# An antibody Fv against an OB domain-containing protein

The starting design is an antibody Fv that rests mainly on its heavy-chain loops CDR-H2 and CDR-H3, set against the strands and acidic loops of an OB domain-containing protein. All structures and effects of sequence changes described here are computed, not measured.

Target: MPDDLDSDMKQFKRAPAVEKKIKDINPEEDIRVRIIGSVIDKGAGSLLVDDGSGSGEIIVEDPDEFEVGDPVIVLARVLPLEDDYELRAEIIKKAKSFDINLYRLATERKDKET

Starting Fv: VH: EVQLQQSGAELVKPGSSVKISCKTSGDSFSSLIFNWVKQSHGKSLEWIGNISIRLDIVRYNQKFKGKATLTVDKSSSTAYIQLNSLTSEDSAVYYCARAKFINGGGGRVSPDYWGQGTTLTVSS VL: DIVMTQSPASLSASVGDTVTITCRASEFIDNDLTWYQQKQGGSPQLLVYAASNLGDAVPSRFSGSGSGTQFSLKINRLQPEDFGTYYCQHHDILSSAFGGGTKLEIK

Modelled complex:
Amino acid sequence: MPDDLDSDMKQFKRAPAVEKKIKDINPEEDIRVRIIGSVIDKGAGSLLVDDGSGSGEIIVEDPDEFEVGDPVIVLARVLPLEDDYELRAEIIKKAKSFDINLYRLATERKDKET
Amino acid sequence: EVQLQQSGAELVKPGSSVKISCKTSGDSFSSLIFNWVKQSHGKSLEWIGNISIRLDIVRYNQKFKGKATLTVDKSSSTAYIQLNSLTSEDSAVYYCARAKFINGGGGRVSPDYWGQGTTLTVSS
Amino acid sequence: DIVMTQSPASLSASVGDTVTITCRASEFIDNDLTWYQQKQGGSPQLLVYAASNLGDAVPSRFSGSGSGTQFSLKINRLQPEDFGTYYCQHHDILSSAFGGGTKLEIK
């Protein structure tokens, strides 16, 4: 049946991470998210990231590659817990600070339009 | 209902050590950050340090490094401060204060609940 | 290290008055400033976080404002239970600092 071929192709095309403000992450629905923000604290195995809407702890393999104040782009898996959730970085990289400021301006206009 | 219950007043001799406890109830212990604060009689508040259970780190005010040691016991939902090599300058009320970290909350979280305080008197 | 300079050190006011307490940071701290109330014989209690957000169950006659280095706590229509000492605090990554306090006394 042609539907079987379409099903196989869908298995190879995963949905991309959903871009979310940290305050809007819903562990009941969100599986992978993209977060853009700044490092505001470092833990033993994590970074605390603030995107202007809220803060999230991002579990990372090597937090020593980052410093407080670094702008970052994070692709994270959302893992539900009893009364919270975990964010485990699949990819995290530094971003230019100008890009972060421009991104926040664009996001603010989008929120005001809705 | 959130409560922070500290251990009772201590009267100790110079050169000894003391361990003050702060037991919490109500919320998940793993999401808590415990701050310890000193208030000498008639003076302002001084931040000693904090211990973040979720971030698995301890931070100290440089003034209190070597004086204070912060620990937690997850099985009893209790935070501790140990003060060493006590002198009369360590006589004060010591407070624990908690903050709760939840992903998606506002920026840095301020302590929202404080213990009743523990009076430490170091008498020569 | 960031120093928090709080003024005035003491203030006398009557029930019904409006008062303002200020706090200045020696460096830019954005809105990372907290206000506490400490009544005589009691523990500090959260009033305002992130410069302007009221804590739970805090009466609306309290308001915080400011950002950067200049911050204010305003208390409208003072009530008898509002007398006590007020502290500002900022949190840094590695440290925290309190202001020197403002003692608010009944006139």

Heavy- and light-chain residues carry the prefixes H: and L:, and target residues carry none. Numbering runs sequentially along each chain.

In CDR-H2, H:R54 forms salt bridges with E57 and D84, and H:R59 pairs with D41. H:L55 lies against G43 and E57, its backbone hydrogen-bonded to that of A44. In CDR-H3, H:F101 covers L48, G56 and E57, H:N103 bonds to the backbones of E57 and Y85, and a run of glycines follows S55. L:I93 touches D41.

Each variant is built on the template, the best design so far, and compared with it.

## The CDR-H3 loop and its neighbors

The H:G104Q and H:G107Y substitutions together severely compromise predicted affinity. Both glycines hydrogen-bond to S55 through their backbones in the template, and the variant has no reliable pose. Added bulk may crowd this close approach, though neither substitution can be blamed alone.

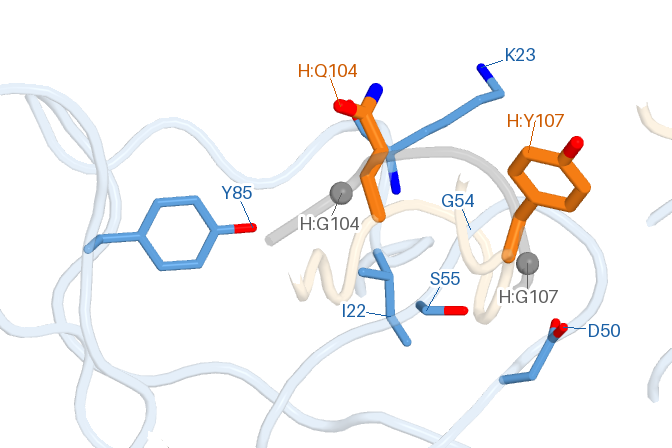
H:G104Q and H:G107Y laid onto the template's pose near G54, S55 and Y85, with old side chains gray, new ones orange and target residues blue. Only one of the repeated predictions is pictured each time, with dashes for its possible hydrogen bonds; the text counts only contacts that most of the models share.

Swapped into the template, H:K100H, H:N103D, H:G106V and H:R108M greatly impair modelled binding. No dependable pose emerges. Of the original residues, only H:N103 does more than graze the target. Aspartate cannot donate side-chain hydrogen bonds as asparagine does, and its charge is probably unwelcome near E57 and D84.

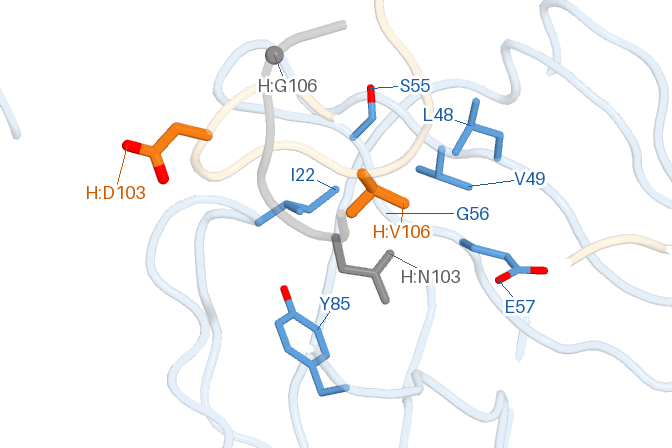
H:N103D and H:G106V laid onto the template's pose near S55, E57 and Y85.

Combining H:L55V, H:F101N, H:G105H and L:I93L is predicted to hurt binding badly. The placement becomes uncertain, so the new contacts are unknown. Shortening H:L55 and making H:F101 polar plausibly weakens packing around E57, while histidine adds bulk where H:G105 meets the S55 backbone.

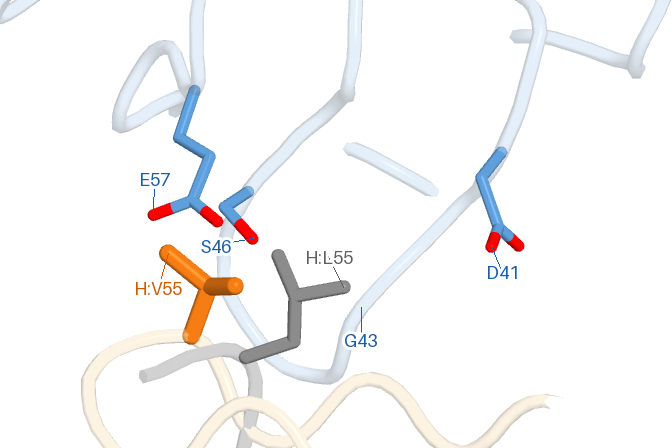
H:L55V beside D41, G43, S46 and E57.

The set H:R54L, H:R59Q, H:F101I and H:N103W sharply reduces computed affinity. Again the Fv finds no convincing position. The substitutions remove the arginines that pair with D41, E57 and D84, and put a large ring in place of a compact hydrogen-bonding amide. Either could be costly.

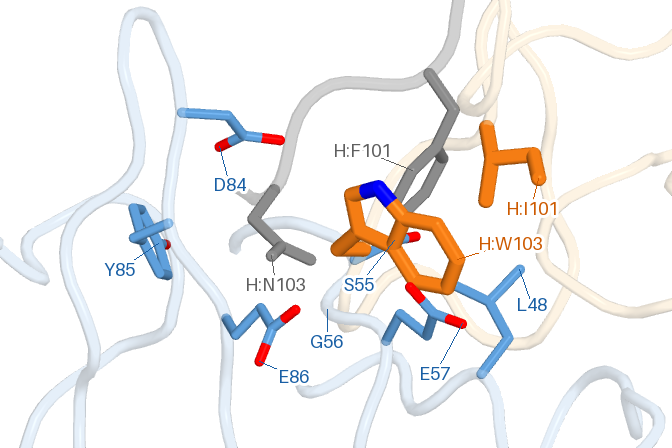
H:N103W and H:F101I laid onto the template's pose near L48, E57 and Y85.

Placed in the template, H:F101Y and H:I102M leave predicted binding about the same. Tyrosine keeps the contact with L48 and trades packing on G56 and E57 for a hydrogen bond to the E57 backbone. Methionine rests on D84 as isoleucine does. These conservative exchanges appear tolerated, and the starting design remains the template.

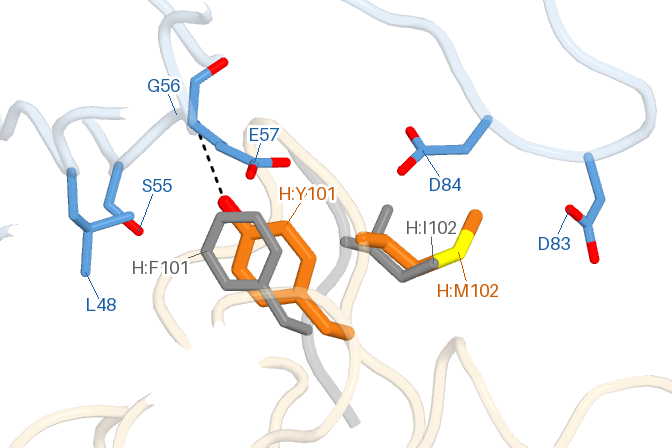
H:F101Y and H:I102M near L48, E57 and D84.

Together, H:L55R, H:I57K, H:F101G and H:G106N are expected to hurt binding. H:R55 gains a salt bridge with E57 but loses leucine's contacts with G43 and A44, while H:K57 leaves G43 to bond with the K42 backbone. Neither H:G101 nor H:N106 holds a lasting contact. The new polar interactions apparently fail to repay the lost packing.

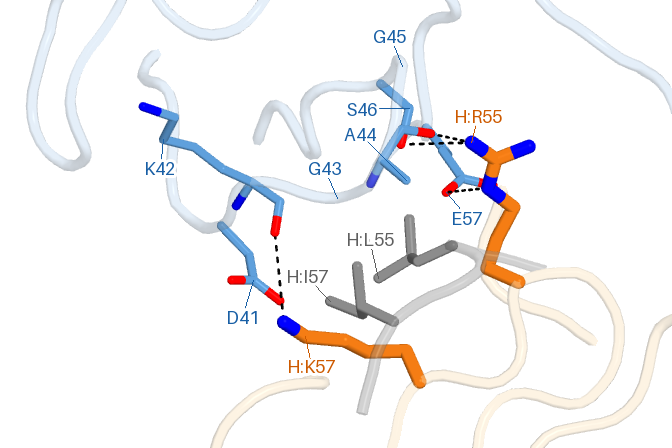
H:L55R and H:I57K near K42, G43, A44 and E57.

The H:R59G, H:N103Y, H:G104Y and H:R108D substitutions strongly compromise modelled affinity. No trustworthy pose remains. The arginine that pairs with D41 is gone, adjacent rings replace small residues that bond to the target backbone, and the loop becomes more negative against an acidic surface. Their separate effects are unresolved.

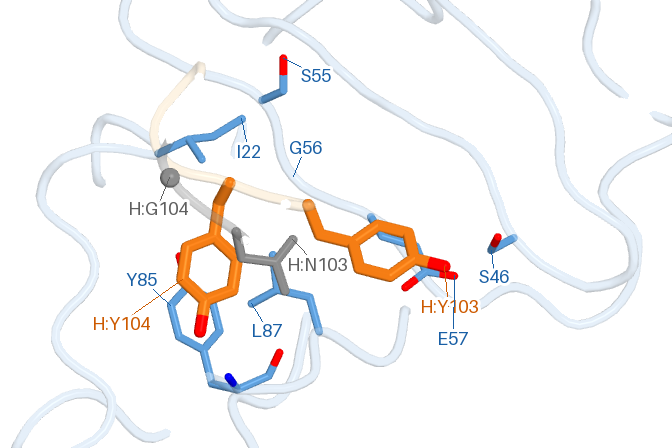
H:N103Y and H:G104Y laid onto the template's pose near S55, E57 and Y85.

## The surface around D84 and G43

Introduced into the template, H:I53L, H:I57T, H:I102S and H:G104R boost predicted binding. H:R104 gives up glycine's backbone bond with S55 but forms a salt bridge with E28, lies along D83, D84 and Y85, and bonds to the D84 backbone. H:S102 offers D84 a hydrogen bond where isoleucine offers only packing. H:G106 and H:G107 now pair with the S55 backbone.

H:T57 leaves G43 and only brushes D41 and K42, and position H:53 stays out of contact. A cation and a hydroxyl suit this acidic patch and probably explain the gain, although neither is tested alone. All four substitutions enter the template.

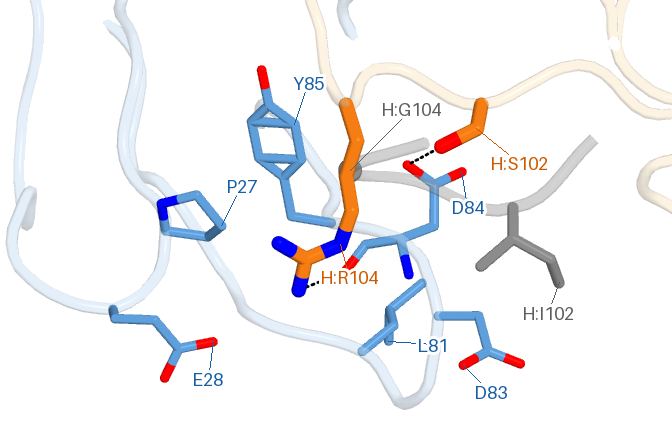
H:G104R and H:I102S near E28, D83, D84 and Y85.

The single substitution H:L55M is predicted to hurt binding. In this template, leucine contacts D41, G43, L48 and E57 and keeps its backbone bond with A44. Methionine retains only the E57 contact, suggesting that it seats less well here despite small gains elsewhere. Leucine stays.

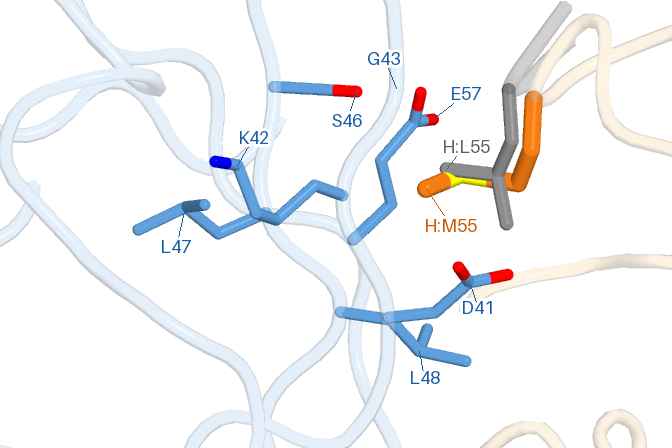
H:L55M near D41, G43, L48 and E57.

## The base and tip of CDR-H3

The H:D112L substitution boosts computed affinity. Neither aspartate nor leucine makes lasting contact with the target, so the contacts do not explain the gain. Removing a negative charge may help against an acidic partner, or the loop may be better supported. H:L112 joins the template.

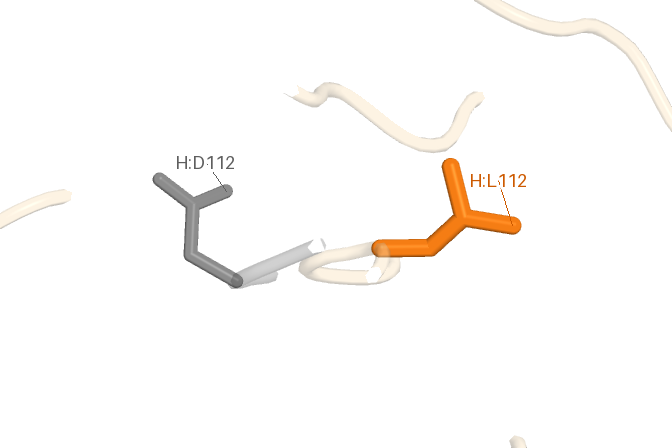
H:D112L, with no target residue near enough to be drawn.

Swapped into this template, H:L55F, H:S102A, H:R104H and H:G107P greatly impair predicted binding. Phenylalanine packs broadly but loses the backbone bond with A44. Alanine cannot keep serine's bonds to D83 and D84, and histidine merely rests on D84, with no bridge to E28. Proline, lacking a backbone NH, loses S55. H:R54 also releases D84, and a new bond from H:T57 to D41 seems poor compensation.

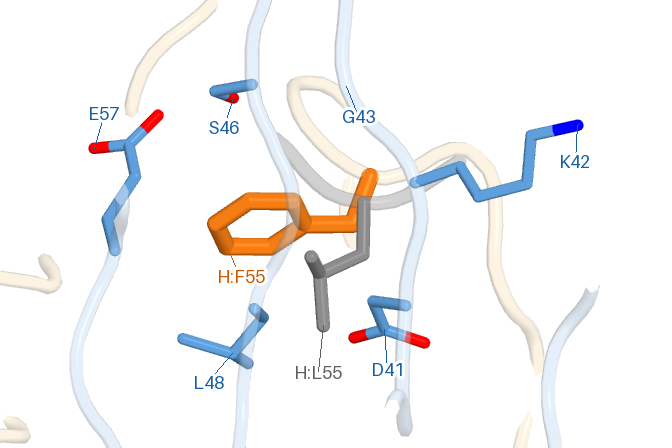
H:L55F near D41, K42, G43, L48 and E57.

The combination H:L53P, H:A99T, H:R104N and H:G107S is expected to hurt binding severely. H:N104 still reaches D83, D84 and Y85, but not E28 or L81. H:S107 remains hydrogen-bonded to S55. H:P53 and H:T99 lie off the interface, yet nearby H:R54 and H:L55 lose some packing. Both the missing salt bridge and a distorted CDR-H2 may contribute.

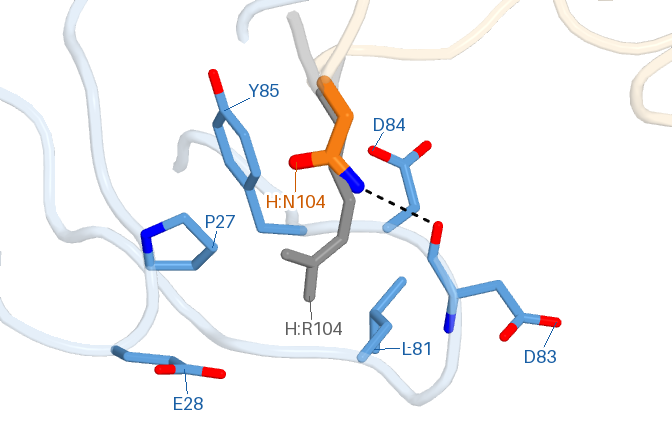
H:R104N near E28, L81, D83, D84 and Y85.

The paired substitutions H:S102T and H:N103E compromise modelled affinity. Threonine touches D84 without serine's hydrogen bonds. Glutamate keeps a bond to the E57 backbone but sets its charge close to that residue's carboxylate, a likely repulsion. H:R104 also loses its packing along D83, D84 and Y85.

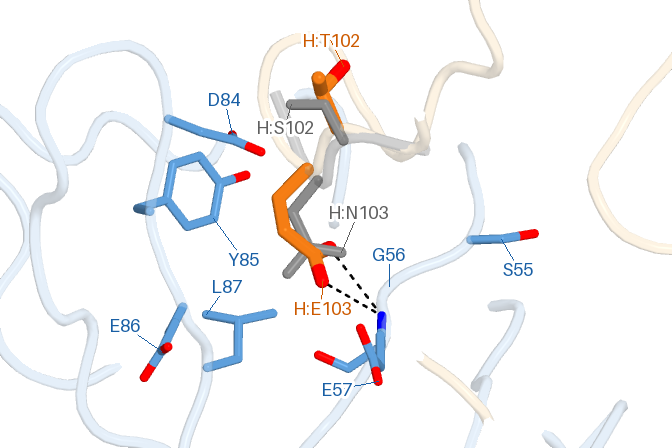
H:N103E and H:S102T near E57, D84 and Y85.

## Where CDR-H2 and CDR-H3 meet L48

Placed in the template, H:L55Q, H:F101L, H:S102D and H:N103M impair predicted binding. Glutamine bonds to the G43 backbone but loses A44, L48 and E57, and H:L101 shifts from L48 to S55 and G56. H:D102 sets a like charge beside D84. H:M103 reaches L87 but cannot make asparagine's side-chain hydrogen bonds. H:R54 again releases D84, so the polar network seems weakened overall.

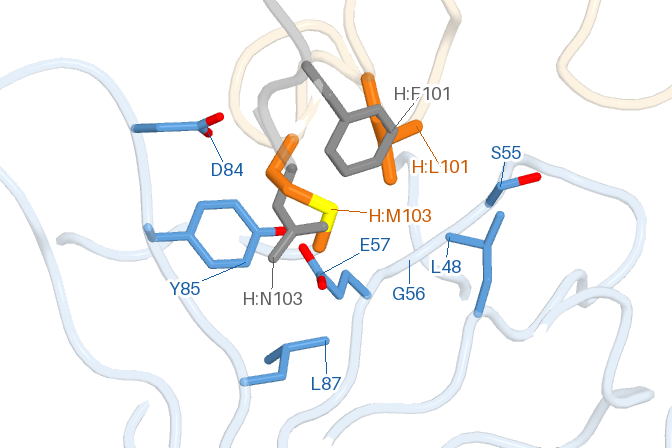
H:N103M and H:F101L near L48, G56, Y85 and L87.

Together, H:S52N and H:L55M are predicted to help binding. Methionine now keeps leucine's contacts with G43, L48 and E57 and the backbone bond with A44, exchanging D41 for L47. Position H:52 has no stable target contact before or after. Since H:L55M alone fared worse, H:N52 may help seat the loop, though this template also carries H:L112. Both substitutions are kept.

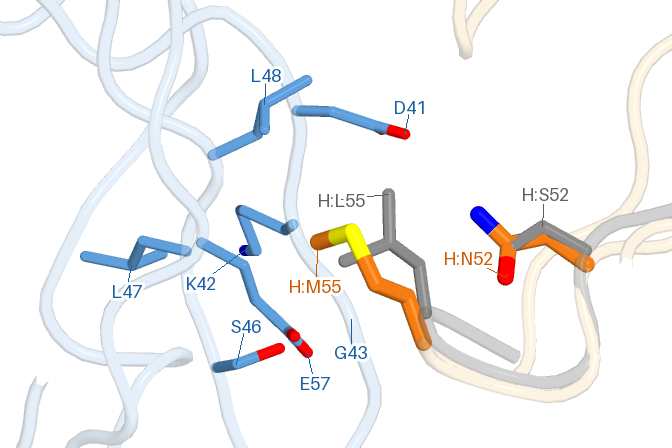
H:L55M and H:S52N, with target residues including G43, L47, L48 and E57.

## The resulting complex

This last variant is the best overall, with a confidently modelled interface and predicted binding far better than at the start. It carries H:S52N, H:I53L, H:L55M, H:I57T, H:I102S, H:G104R and H:D112L.

Final Fv: VH: EVQLQQSGAELVKPGSSVKISCKTSGDSFSSLIFNWVKQSHGKSLEWIGNINLRMDTVRYNQKFKGKATLTVDKSSSTAYIQLNSLTSEDSAVYYCARAKFSNRGGGRVSPLYWGQGTTLTVSS VL: DIVMTQSPASLSASVGDTVTITCRASEFIDNDLTWYQQKQGGSPQLLVYAASNLGDAVPSRFSGSGSGTQFSLKINRLQPEDFGTYYCQHHDILSSAFGGGTKLEIK

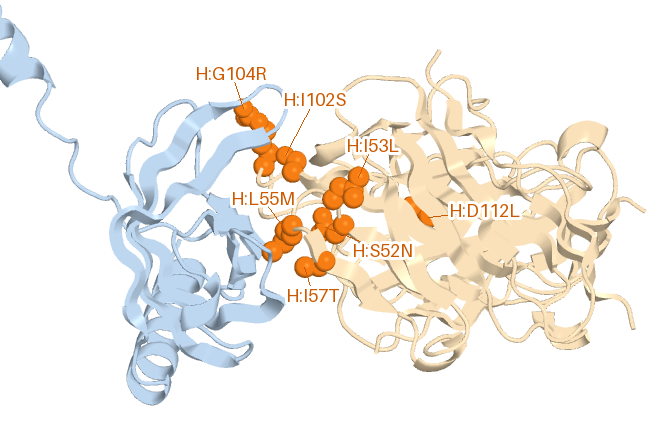
The final complex, with the target pale blue, the Fv pale orange and side chains that differ from the start as orange spheres.

## What the target asks of a binder

The predictions favor arginines facing the target's carboxylates: H:R54 at E57 and D84, H:R59 at D41, and H:R104 at E28. Between them they favor small, neutral hydrogen-bond donors, H:S102 at D83 and D84 and H:N103 at the E57 and Y85 backbones. Glycines at H:106 and H:107 let the loop lie along S55.

Position H:55 is best served by leucine or, in the right surroundings, methionine, packed near G43 and L48 with the A44 backbone bond intact. L:I93 and L:L94 add nonpolar cover at L48, and leucine is preferred over aspartate at H:112, outside the interface.

The predictions argue against acidic residues at H:102 and H:103, large rings at H:103, shorter replacements for H:R104 and added bulk in the glycines beside S55. Most of these preferences come from combined substitutions, so they are firmer as a pattern than at any one position.